# Designing a minibinder against a Sphingomonas Omp19 domain protein

The target is the alkaline proteinase inhibitor/outer membrane lipoprotein Omp19 domain-containing protein from Sphingomonas sp. Leaf33.

Target sequence: MGGEASSNQDSLMMREPSELTGRWTVFAGKTICTLAFTSDRIESANAWRVSDEARCLDGIAPRIVGWRPAPDGIELVSADRRTVVMFDAAGQGRSPQGEAIALRRATD

Starting binder sequence: SKLKEAKRLIKKLRAFEEELQKAYDAGLITDQHVLSQYYFLKAFSKEIKSVPEENYYEAVKAFIKQFNDRHGEEPLKKHLGQ

In silico complex, binder last:
């Protein structure tokens, strides 16, 4: 029944959310924030929850509540579904203030 | 035919991508939501190159749905014609 034809082949290649869950690090100048990309869905934001227990993002972009895949990239989003930061395939992005920031998977 | 329509839509999507590419290169994209649209269009241009023509219509239709689900219908309504 499933798996026939239909087709994720017909949509843009985006990494699966399960591939991207886990710990990620945002670098913004001297600030380093370790975040959890969770699998908890936020339907109103069209995204999955970002956990930021240290509230580290308050200094970068306090509106961020969620994450989602993008083609060749990752987006961090606000509660109203808007993209707050778009990171490209190299993990490069810009803060809402226009400053360069980077996203990398956290090493354990 | 569906192929003709798909090719027409693909051409218009590339024109939209080119418009955003110029803005991106000039440092004029300040809205991250618009930047996300640009990245979607870039990815589609790359991926359509490996799609057989017989599958173009389905690929374009899937992309339009995916784009609209992410960004709302207004940008593509404007750029794909009325």
């Amino acid at each position: 029944m499933g798996g026939e034809a239909s087709s994720n082949q017909d949509s843009l290649m985006m990494r699966e959310p399960s591939e991207l869950t886990g710990r990620w690090t945002v670098f913004a100048g001297k600030t380093i924030c370790t975040l959890a990309f969770t699998s908890d869905r936020i339907e109103s934001a069209n995204a999955w929850r970002v956990s930021d227990e240290a509230r580290c993002l308050d200094g970068i972009a306090p509106r961020i509540v969620g994450w989602r895949p993008a083609p060749d990239g990752i987006e961090l989003v606000s509660a109203d579904r808007r993209t707050v930061v778009m990171f490209d395939a190299a993990g490069q992005g810009r803060s809402p203030q226009g400053e360069a920031i980077a996203l990398r998977r956290a090493t354990d | 035919s569906k192929l003709k329509e798909a090719k027409r839509l693909i051409k218009k999507l590339r024109a939209f991508e080119e418009e955003l590419q110029k803005a991106y290169d000039a440092g004029l994209i300040t809205d991250q939501h618009v930047l996300s649209q640009y990245y979607f269009l870039k990815a589609f241009s790359k991926e359509i190159k490996s799609v057989p023509e017989e599958n173009y219509y389905e690929a374009v239709k899937a992309f339009i749905k995916q784009f609209n689900d992410r960004h709302g219908e207004e940008p593509l309504k404007k750029h794909l014609g009325q």

All structures and outcomes described here are model predictions rather than experimental results.

## 1. S36A

S36A likely makes the binder bind more tightly than the starting design. S36, on the binder's second helix, hydrogen bonds to target E75. Alanine gives up that bond and rests against target T83, while binder R70 gains contact with target M14. The hydroxyl appears dispensable, perhaps because E75 also pairs with R70. This variant becomes the incumbent, the design against which the next is compared.

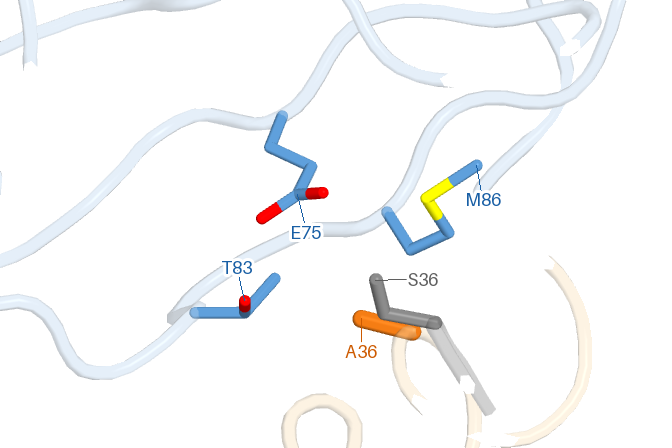
S36A beside target E75, T83 and M86, with the old side chain in gray, the new one in orange and target residues in blue. The close-ups each come from a single predicted structure, whose polar contacts are dashed; the text counts only contacts that most of the models share.

## 2. A43M

Engineered into the incumbent, A43M is predicted to leave binding about the same. A43, on helix 2, lies against target L12 and P71, and methionine extends to M14 as well. However, the binder shifts, and its F40, F44 and F63 all lose contact with L12. The added bulk seems to trade one set of hydrophobic contacts for another. A43 stays.

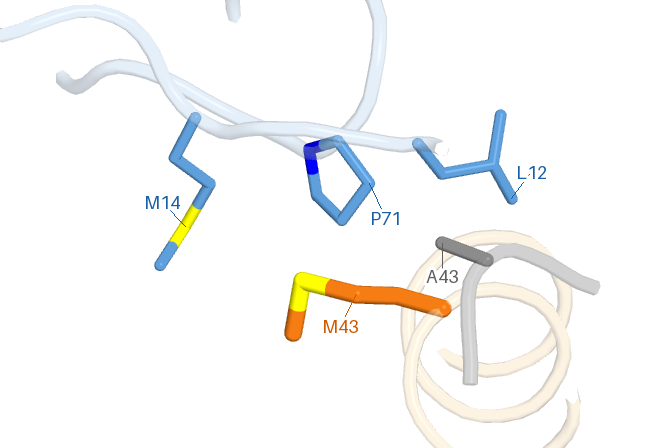
A43M with target L12, M14 and P71.

## 3. Q32W

The predicted consequence of Q32W is greatly weakened binding. Q32, early in helix 2, lies along target T83, V84 and V85 and hydrogen bonds to the backbone of M86. With tryptophan, no reliable binding arrangement emerges. The rigid indole probably cannot reproduce the slender amide's fit against this strand. Q32 stays.

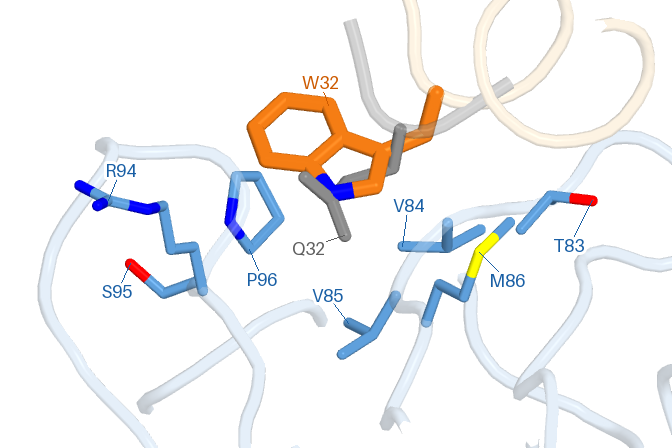
Q32W near target T83 through M86 and R94.

## 4. H33N/Q66F

Should H33N/Q66F be made, recognition of the target is expected to improve. N33 keeps the histidine's contact with target R82 and its hydrogen bond to the T83 backbone, and fits more closely against T83. On helix 3, Q66 touches target L12, whereas F66 covers both L12 and M14, a natural setting for a nonpolar ring.

The gain comes despite the loss of binder D31's salt bridge to target R82 and of the contacts made after S36A with T83 and M14. Neither mutation can take the credit individually, and both enter the incumbent.

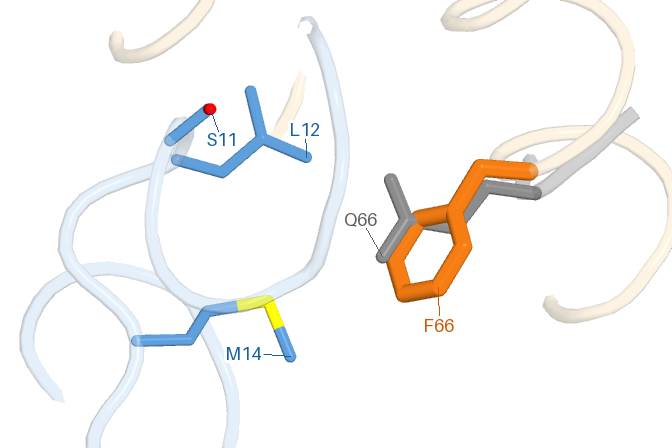
Q66F with target S11, L12 and M14.

## 5. Q32I/F40M

Owing to Q32I/F40M, the modelled complex weakens sharply. I32 still lies along the target strand, but its hydrocarbon side chain cannot replace the hydrogen bond to the M86 backbone. F40, on helix 2, spans target L12, M14 and P71, while M40 reaches only P71. Binder A43 and F63 also lose L12, and Y39 loses target D88. Either the missing amide or the reduced hydrophobic cover could be responsible. The variant is discarded.

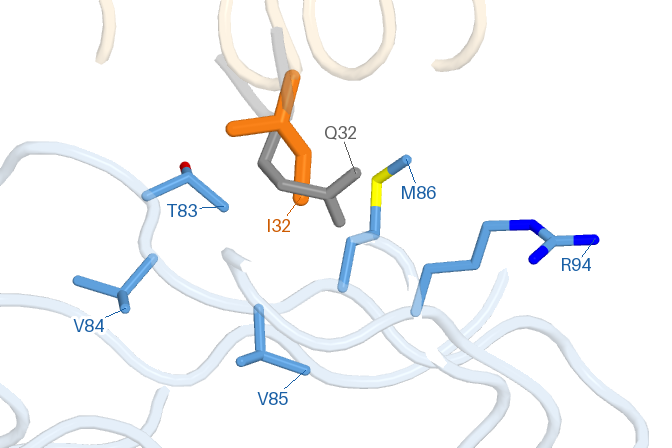
Q32I with target T83, V84, V85 and M86.

## 6. Y39F/D69Y

Y39F/D69Y likely yields a tighter binder than the incumbent. On helix 2, F39 keeps the tyrosine's contacts with target M86 and D88, suggesting that these need only the ring. On helix 3, Y69 keeps the aspartate's backbone hydrogen bond with target R81 and exchanges the one with target N46 for packing against that residue. Both mutations reduce polarity at the interface, which may lower the cost of shedding water, although their effects cannot be separated. Both are carried forward.

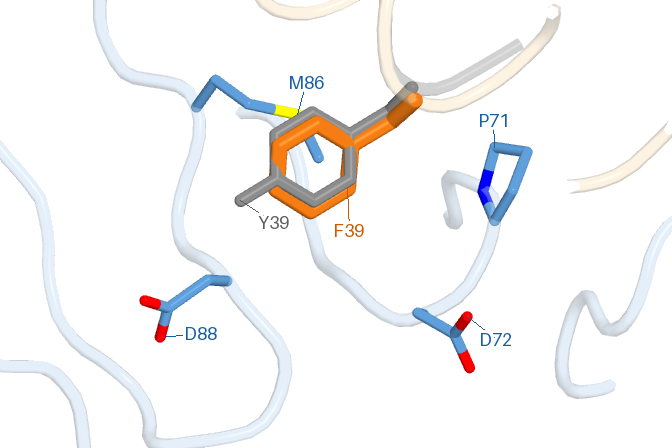
Y39F with target P71, D72, M86 and D88.

## 7. Q32S/R70N

Introduced into the incumbent, Q32S/R70N is predicted to loosen binding severely. The short S32 bonds to the backbone of target V84 instead of M86 and no longer touches V85. R70, on helix 3, lies against target R68 despite their like charges, hydrogen bonds to the target P69 backbone and forms a salt bridge with E75. N70 replaces all this with a hydrogen bond to target N46. The new bonds are apparently poor substitutes, and neither mutation is kept.

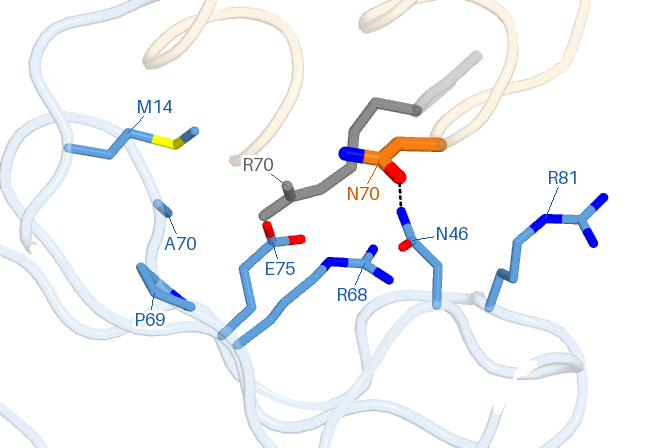
R70N with target N46, R68, P69 and E75.

## 8. F66H/Y69I

The expected consequence of F66H/Y69I is weakened binding. In the incumbent, F66 touches target N8, Q9, L12 and M14, whereas H66 retains only L12. I69 preserves the backbone bond to target R81 but loses the tyrosine's contact with N46. Binder F40 also parts from M14. A new salt bridge between binder K46 and target D72 seems insufficient to offset these losses, and the incumbent stands.

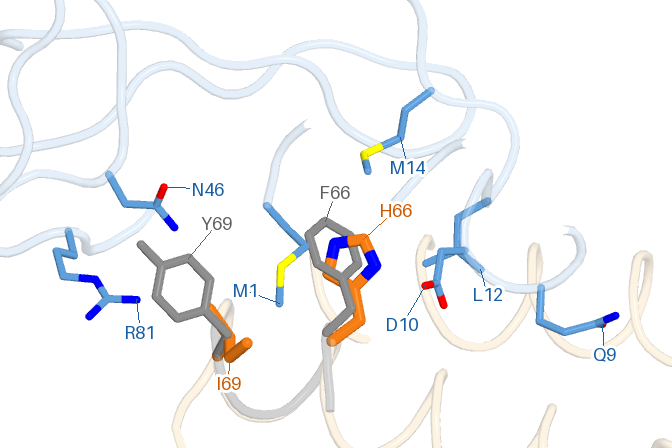
F66H/Y69I with target Q9, L12, M14, N46 and R81.

## 9. Q32P/A43M

Should Q32P/A43M be made, recognition is predicted to deteriorate greatly. The model cannot place this binder on the target with any certainty. Because A43M alone is tolerated in an earlier design, suspicion falls on the proline, which has no side-chain amide to offer the target M86 backbone and may also distort helix 2. The variant is rejected.

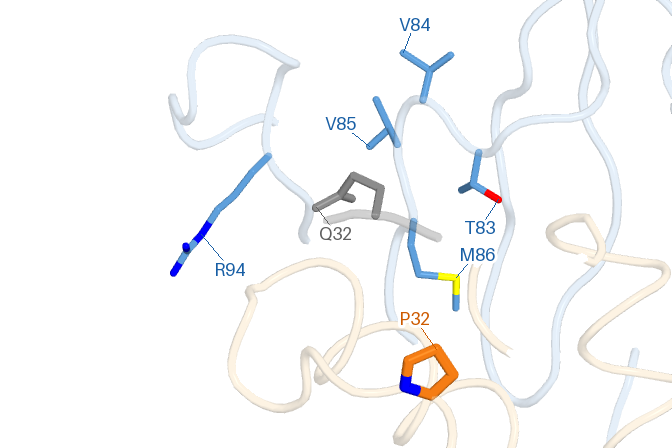
Q32P near target T83 through M86, with the variant laid onto the earlier design's pose.

## 10. S1N/A36S

With S1N/A36S, the complex is predicted to stay about as strong as before. Neither residue at the binder's N terminus engages the target consistently. A36 by now only grazes target E75, T83 and M86, and serine restores the hydrogen bond to E75. The earlier advantage of alanine may therefore depend on its surroundings, and the contacts do not explain the difference. The incumbent is unchanged.

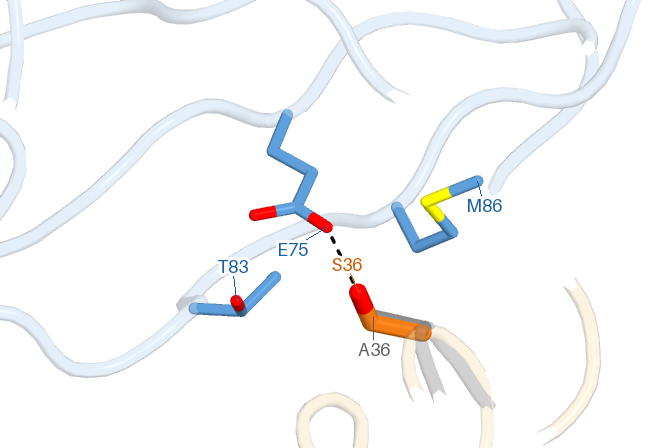
A36S with target E75, T83 and M86.

## 11. A43G/F44L

A43G/F44L likely makes the binder looser than the incumbent. Without the alanine's methyl group, position 43 scarcely reaches target L12 and P71. Its neighbor at 44 only brushes L12, whether phenylalanine or leucine. Lost packing and glycine's low helix propensity are plausible causes, though F44L may contribute. The salt bridge from binder K46 to target D72 appears again, but the variant is not kept.

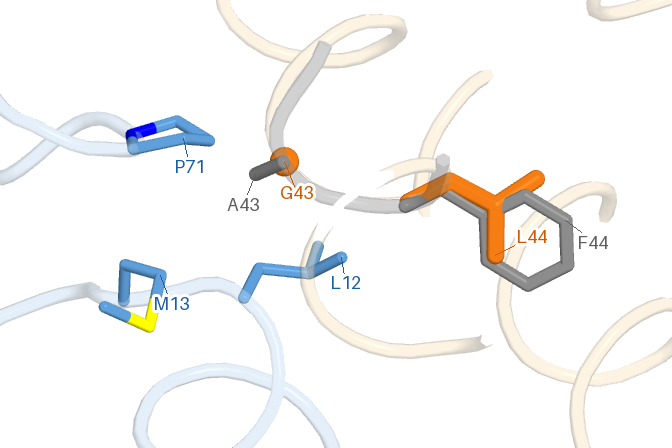
A43G/F44L with target L12, M13 and P71.

## 12. V34K/F66A

Built into the incumbent, V34K/F66A greatly loosens predicted binding. A66 loses the ring's contacts with target N8, Q9, L12 and M14, while binder K46 gains its salt bridge to D72. Position 34, on helix 2, has no lasting target contact as valine or lysine, so any effect there would presumably be indirect. This pair alone cannot show which mutation matters, and both are dropped.

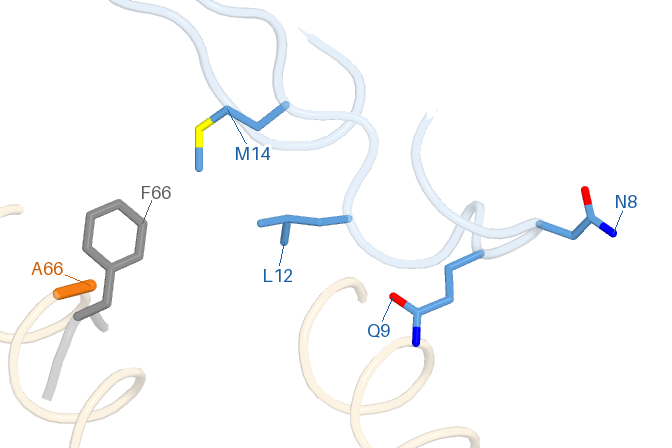
F66A with target N8, Q9, L12 and M14.

## 13. K46E/E47M

The computed consequence of K46E/E47M is essentially preserved binding. On helix 2, K46 only skims target M13, and E46 has no regular partner. M47 lies against target S11 just as the glutamate does. Tolerance of both a charge reversal and a charge removal suggests that these positions are peripheral. The incumbent remains.

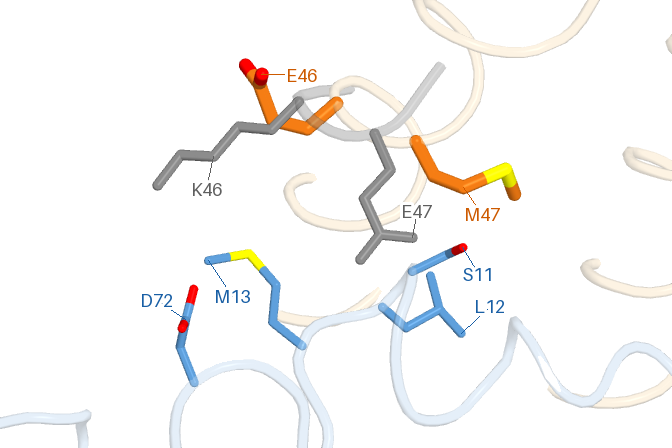
K46E/E47M with target S11, L12, M13 and D72.

## 14. N33H/F66Q

Should N33H/F66Q be made, recognition is expected to deteriorate. H33 still touches target R82 but lacks the asparagine's packing and backbone hydrogen bond at T83. Q66 contacts target D10 and L12 and bonds to the backbone of S11 and L12, giving up N8, Q9 and M14. Binder A36 regains T83, while E47 loses S11. This reversal supports the N33/F66 pair without separating its members, and the pair stays.

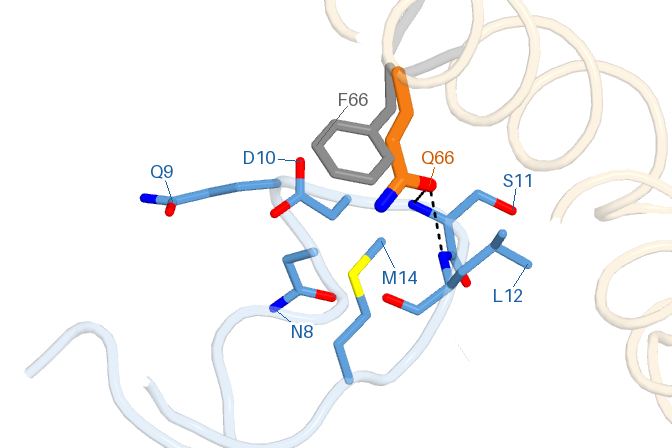
F66Q with target N8 through L12 and M14.

## 15. F40M/R70Y

Owing to F40M/R70Y, the predicted complex becomes far weaker. M40 again keeps target P71 but loses L12 and M14. Y70 lies against target M14 and R68, yet makes neither the salt bridge to E75 nor the bond to the P69 backbone. Hydrophobic cover and polar anchoring are lost together, so their shares of the damage are unknown. The variant is discarded.

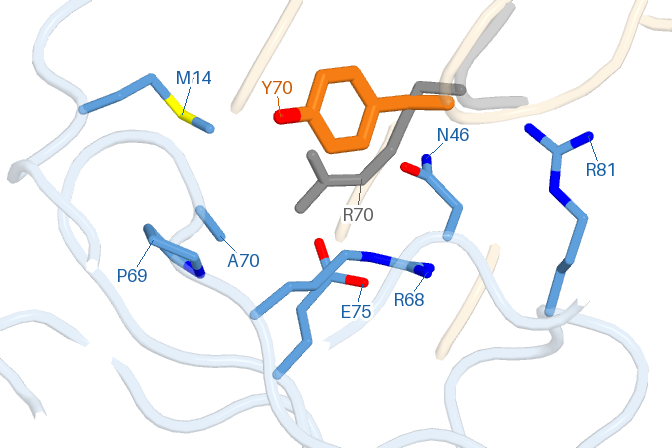
R70Y with target M14, R68, P69 and E75.

## 16. N33W/F39K

N33W/F39K likely gives a looser binder than the incumbent. W33 retains target R82 but loses the packing and hydrogen bond at T83, although binder A36 now touches that residue. K39 keeps target M86 and loses D88, forming no salt bridge despite the opposite charges. A nearby acid evidently does not guarantee a lysine a partner. Either mutation could account for the decline, and neither is kept.

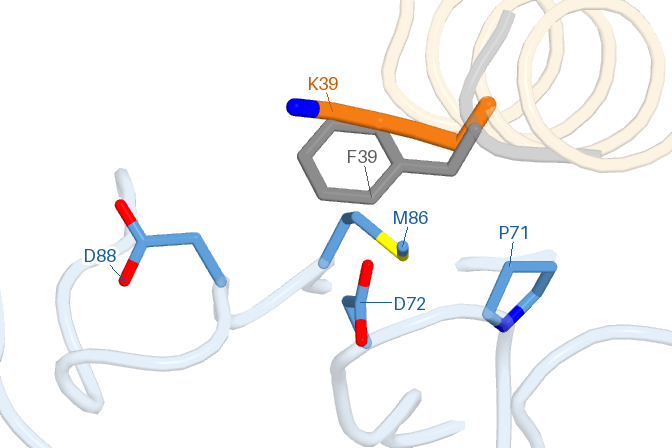
F39K with target P71, D72, M86 and D88.

## 17. K46Q/F63L

Engineered into the incumbent, K46Q/F63L is predicted to loosen binding. Q46 sits against target M13 more fully than lysine does, and L63, on helix 3, still touches target L12. The visible loss is indirect, as binder F40 no longer contacts M14. The smaller leucine may support the hydrophobic cluster less well, but the contacts leave the cause uncertain. The incumbent stands.

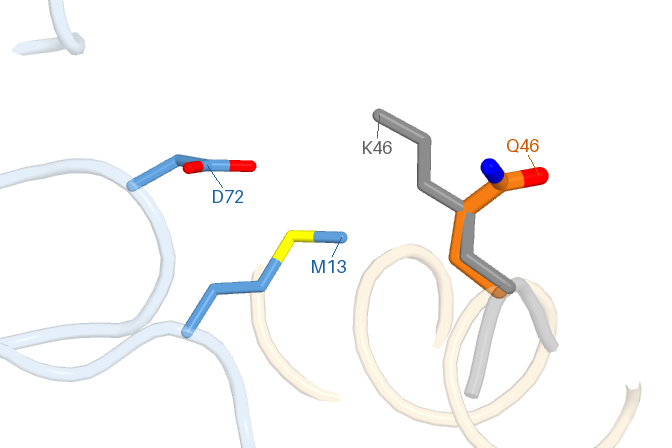
K46Q with target M13 and D72.

## 18. F66A

The predicted consequence of F66A is largely preserved binding. Alanine gives up the contacts with target N8, Q9, L12 and M14, so these apparently contribute less than their extent suggests. The large loss with V34K/F66A therefore points to V34K, alone or in combination, for reasons the target contacts do not reveal. The result also cautions against crediting the ring for the gain from H33N/Q66F. With no advantage to alanine, F66 stays.

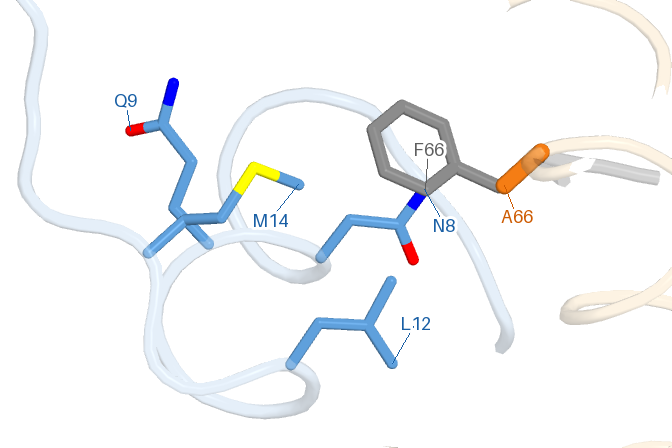
F66A beside target N8, Q9, L12 and M14.

## 19. R70V

Should R70V be made, recognition is predicted to deteriorate sharply. Valine makes only glancing contact with target N46, R68 and R81. The salt bridge to E75 and the hydrogen bond to the target P69 backbone disappear, and binder F40 loses M14. This single mutation isolates the importance of R70, whose reach and charged, hydrogen-bonding tip appear to outweigh any repulsion from target R68. R70 stays.

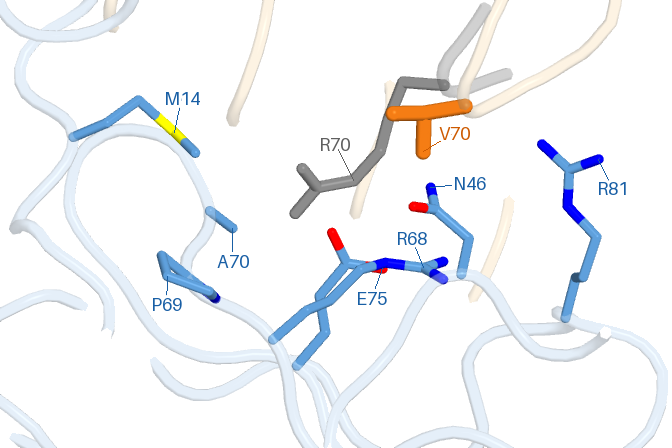
R70V with target N46, R68, P69, E75 and R81.

## The final design

The best design is the variant from step 6, carrying H33N/S36A/Y39F/Q66F/D69Y. It is predicted to bind far better than the starting design, and its interface is modelled with confidence.

Final binder sequence: SKLKEAKRLIKKLRAFEEELQKAYDAGLITDQNVLAQYFFLKAFSKEIKSVPEENYYEAVKAFIKFFNYRHGEEPLKKHLGQ

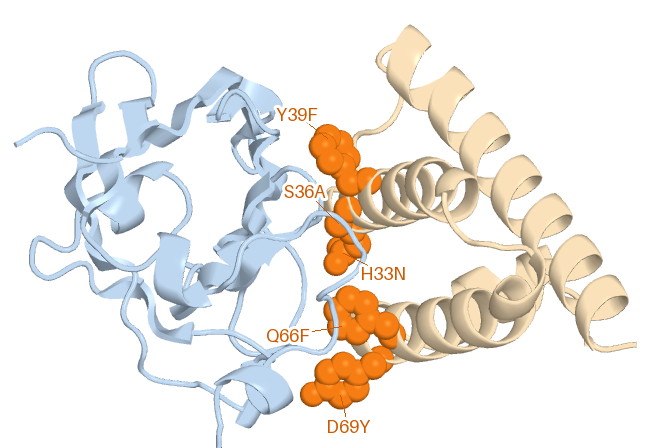
The final complex, with the target in pale blue, the binder in pale orange and side chains that differ from the start as orange spheres.

## What this target wants from a binder

The predictions favor two polar anchors on the binder. Q32 lies along target T83 through V85 and bonds to the M86 backbone, while R70 engages target E75 and the P69 backbone. Every variant that replaces either fares far worse, including a single mutation at each position.

The predictions also favor hydrophobic cover for target L12, M14 and P71, supplied by binder F40, A43 and F63, and for target M86, supplied by L35 and F39. Binder N33 at target T83 and Y69 at target N46 belong to favored combinations. The support for F39, F40, F63, N33 and Y69 comes only from paired mutations.

There is more latitude elsewhere on the binder. Position 36 accepts alanine or serine, 43 accepts methionine without gain, 46 and 47 tolerate changes in charge, and 66 can shrink to alanine. Beyond losing either anchor, the changes to avoid are those that strip packing from positions 40 and 43 and, by inference, lysine at 34, even though that position makes no consistent contact with the target.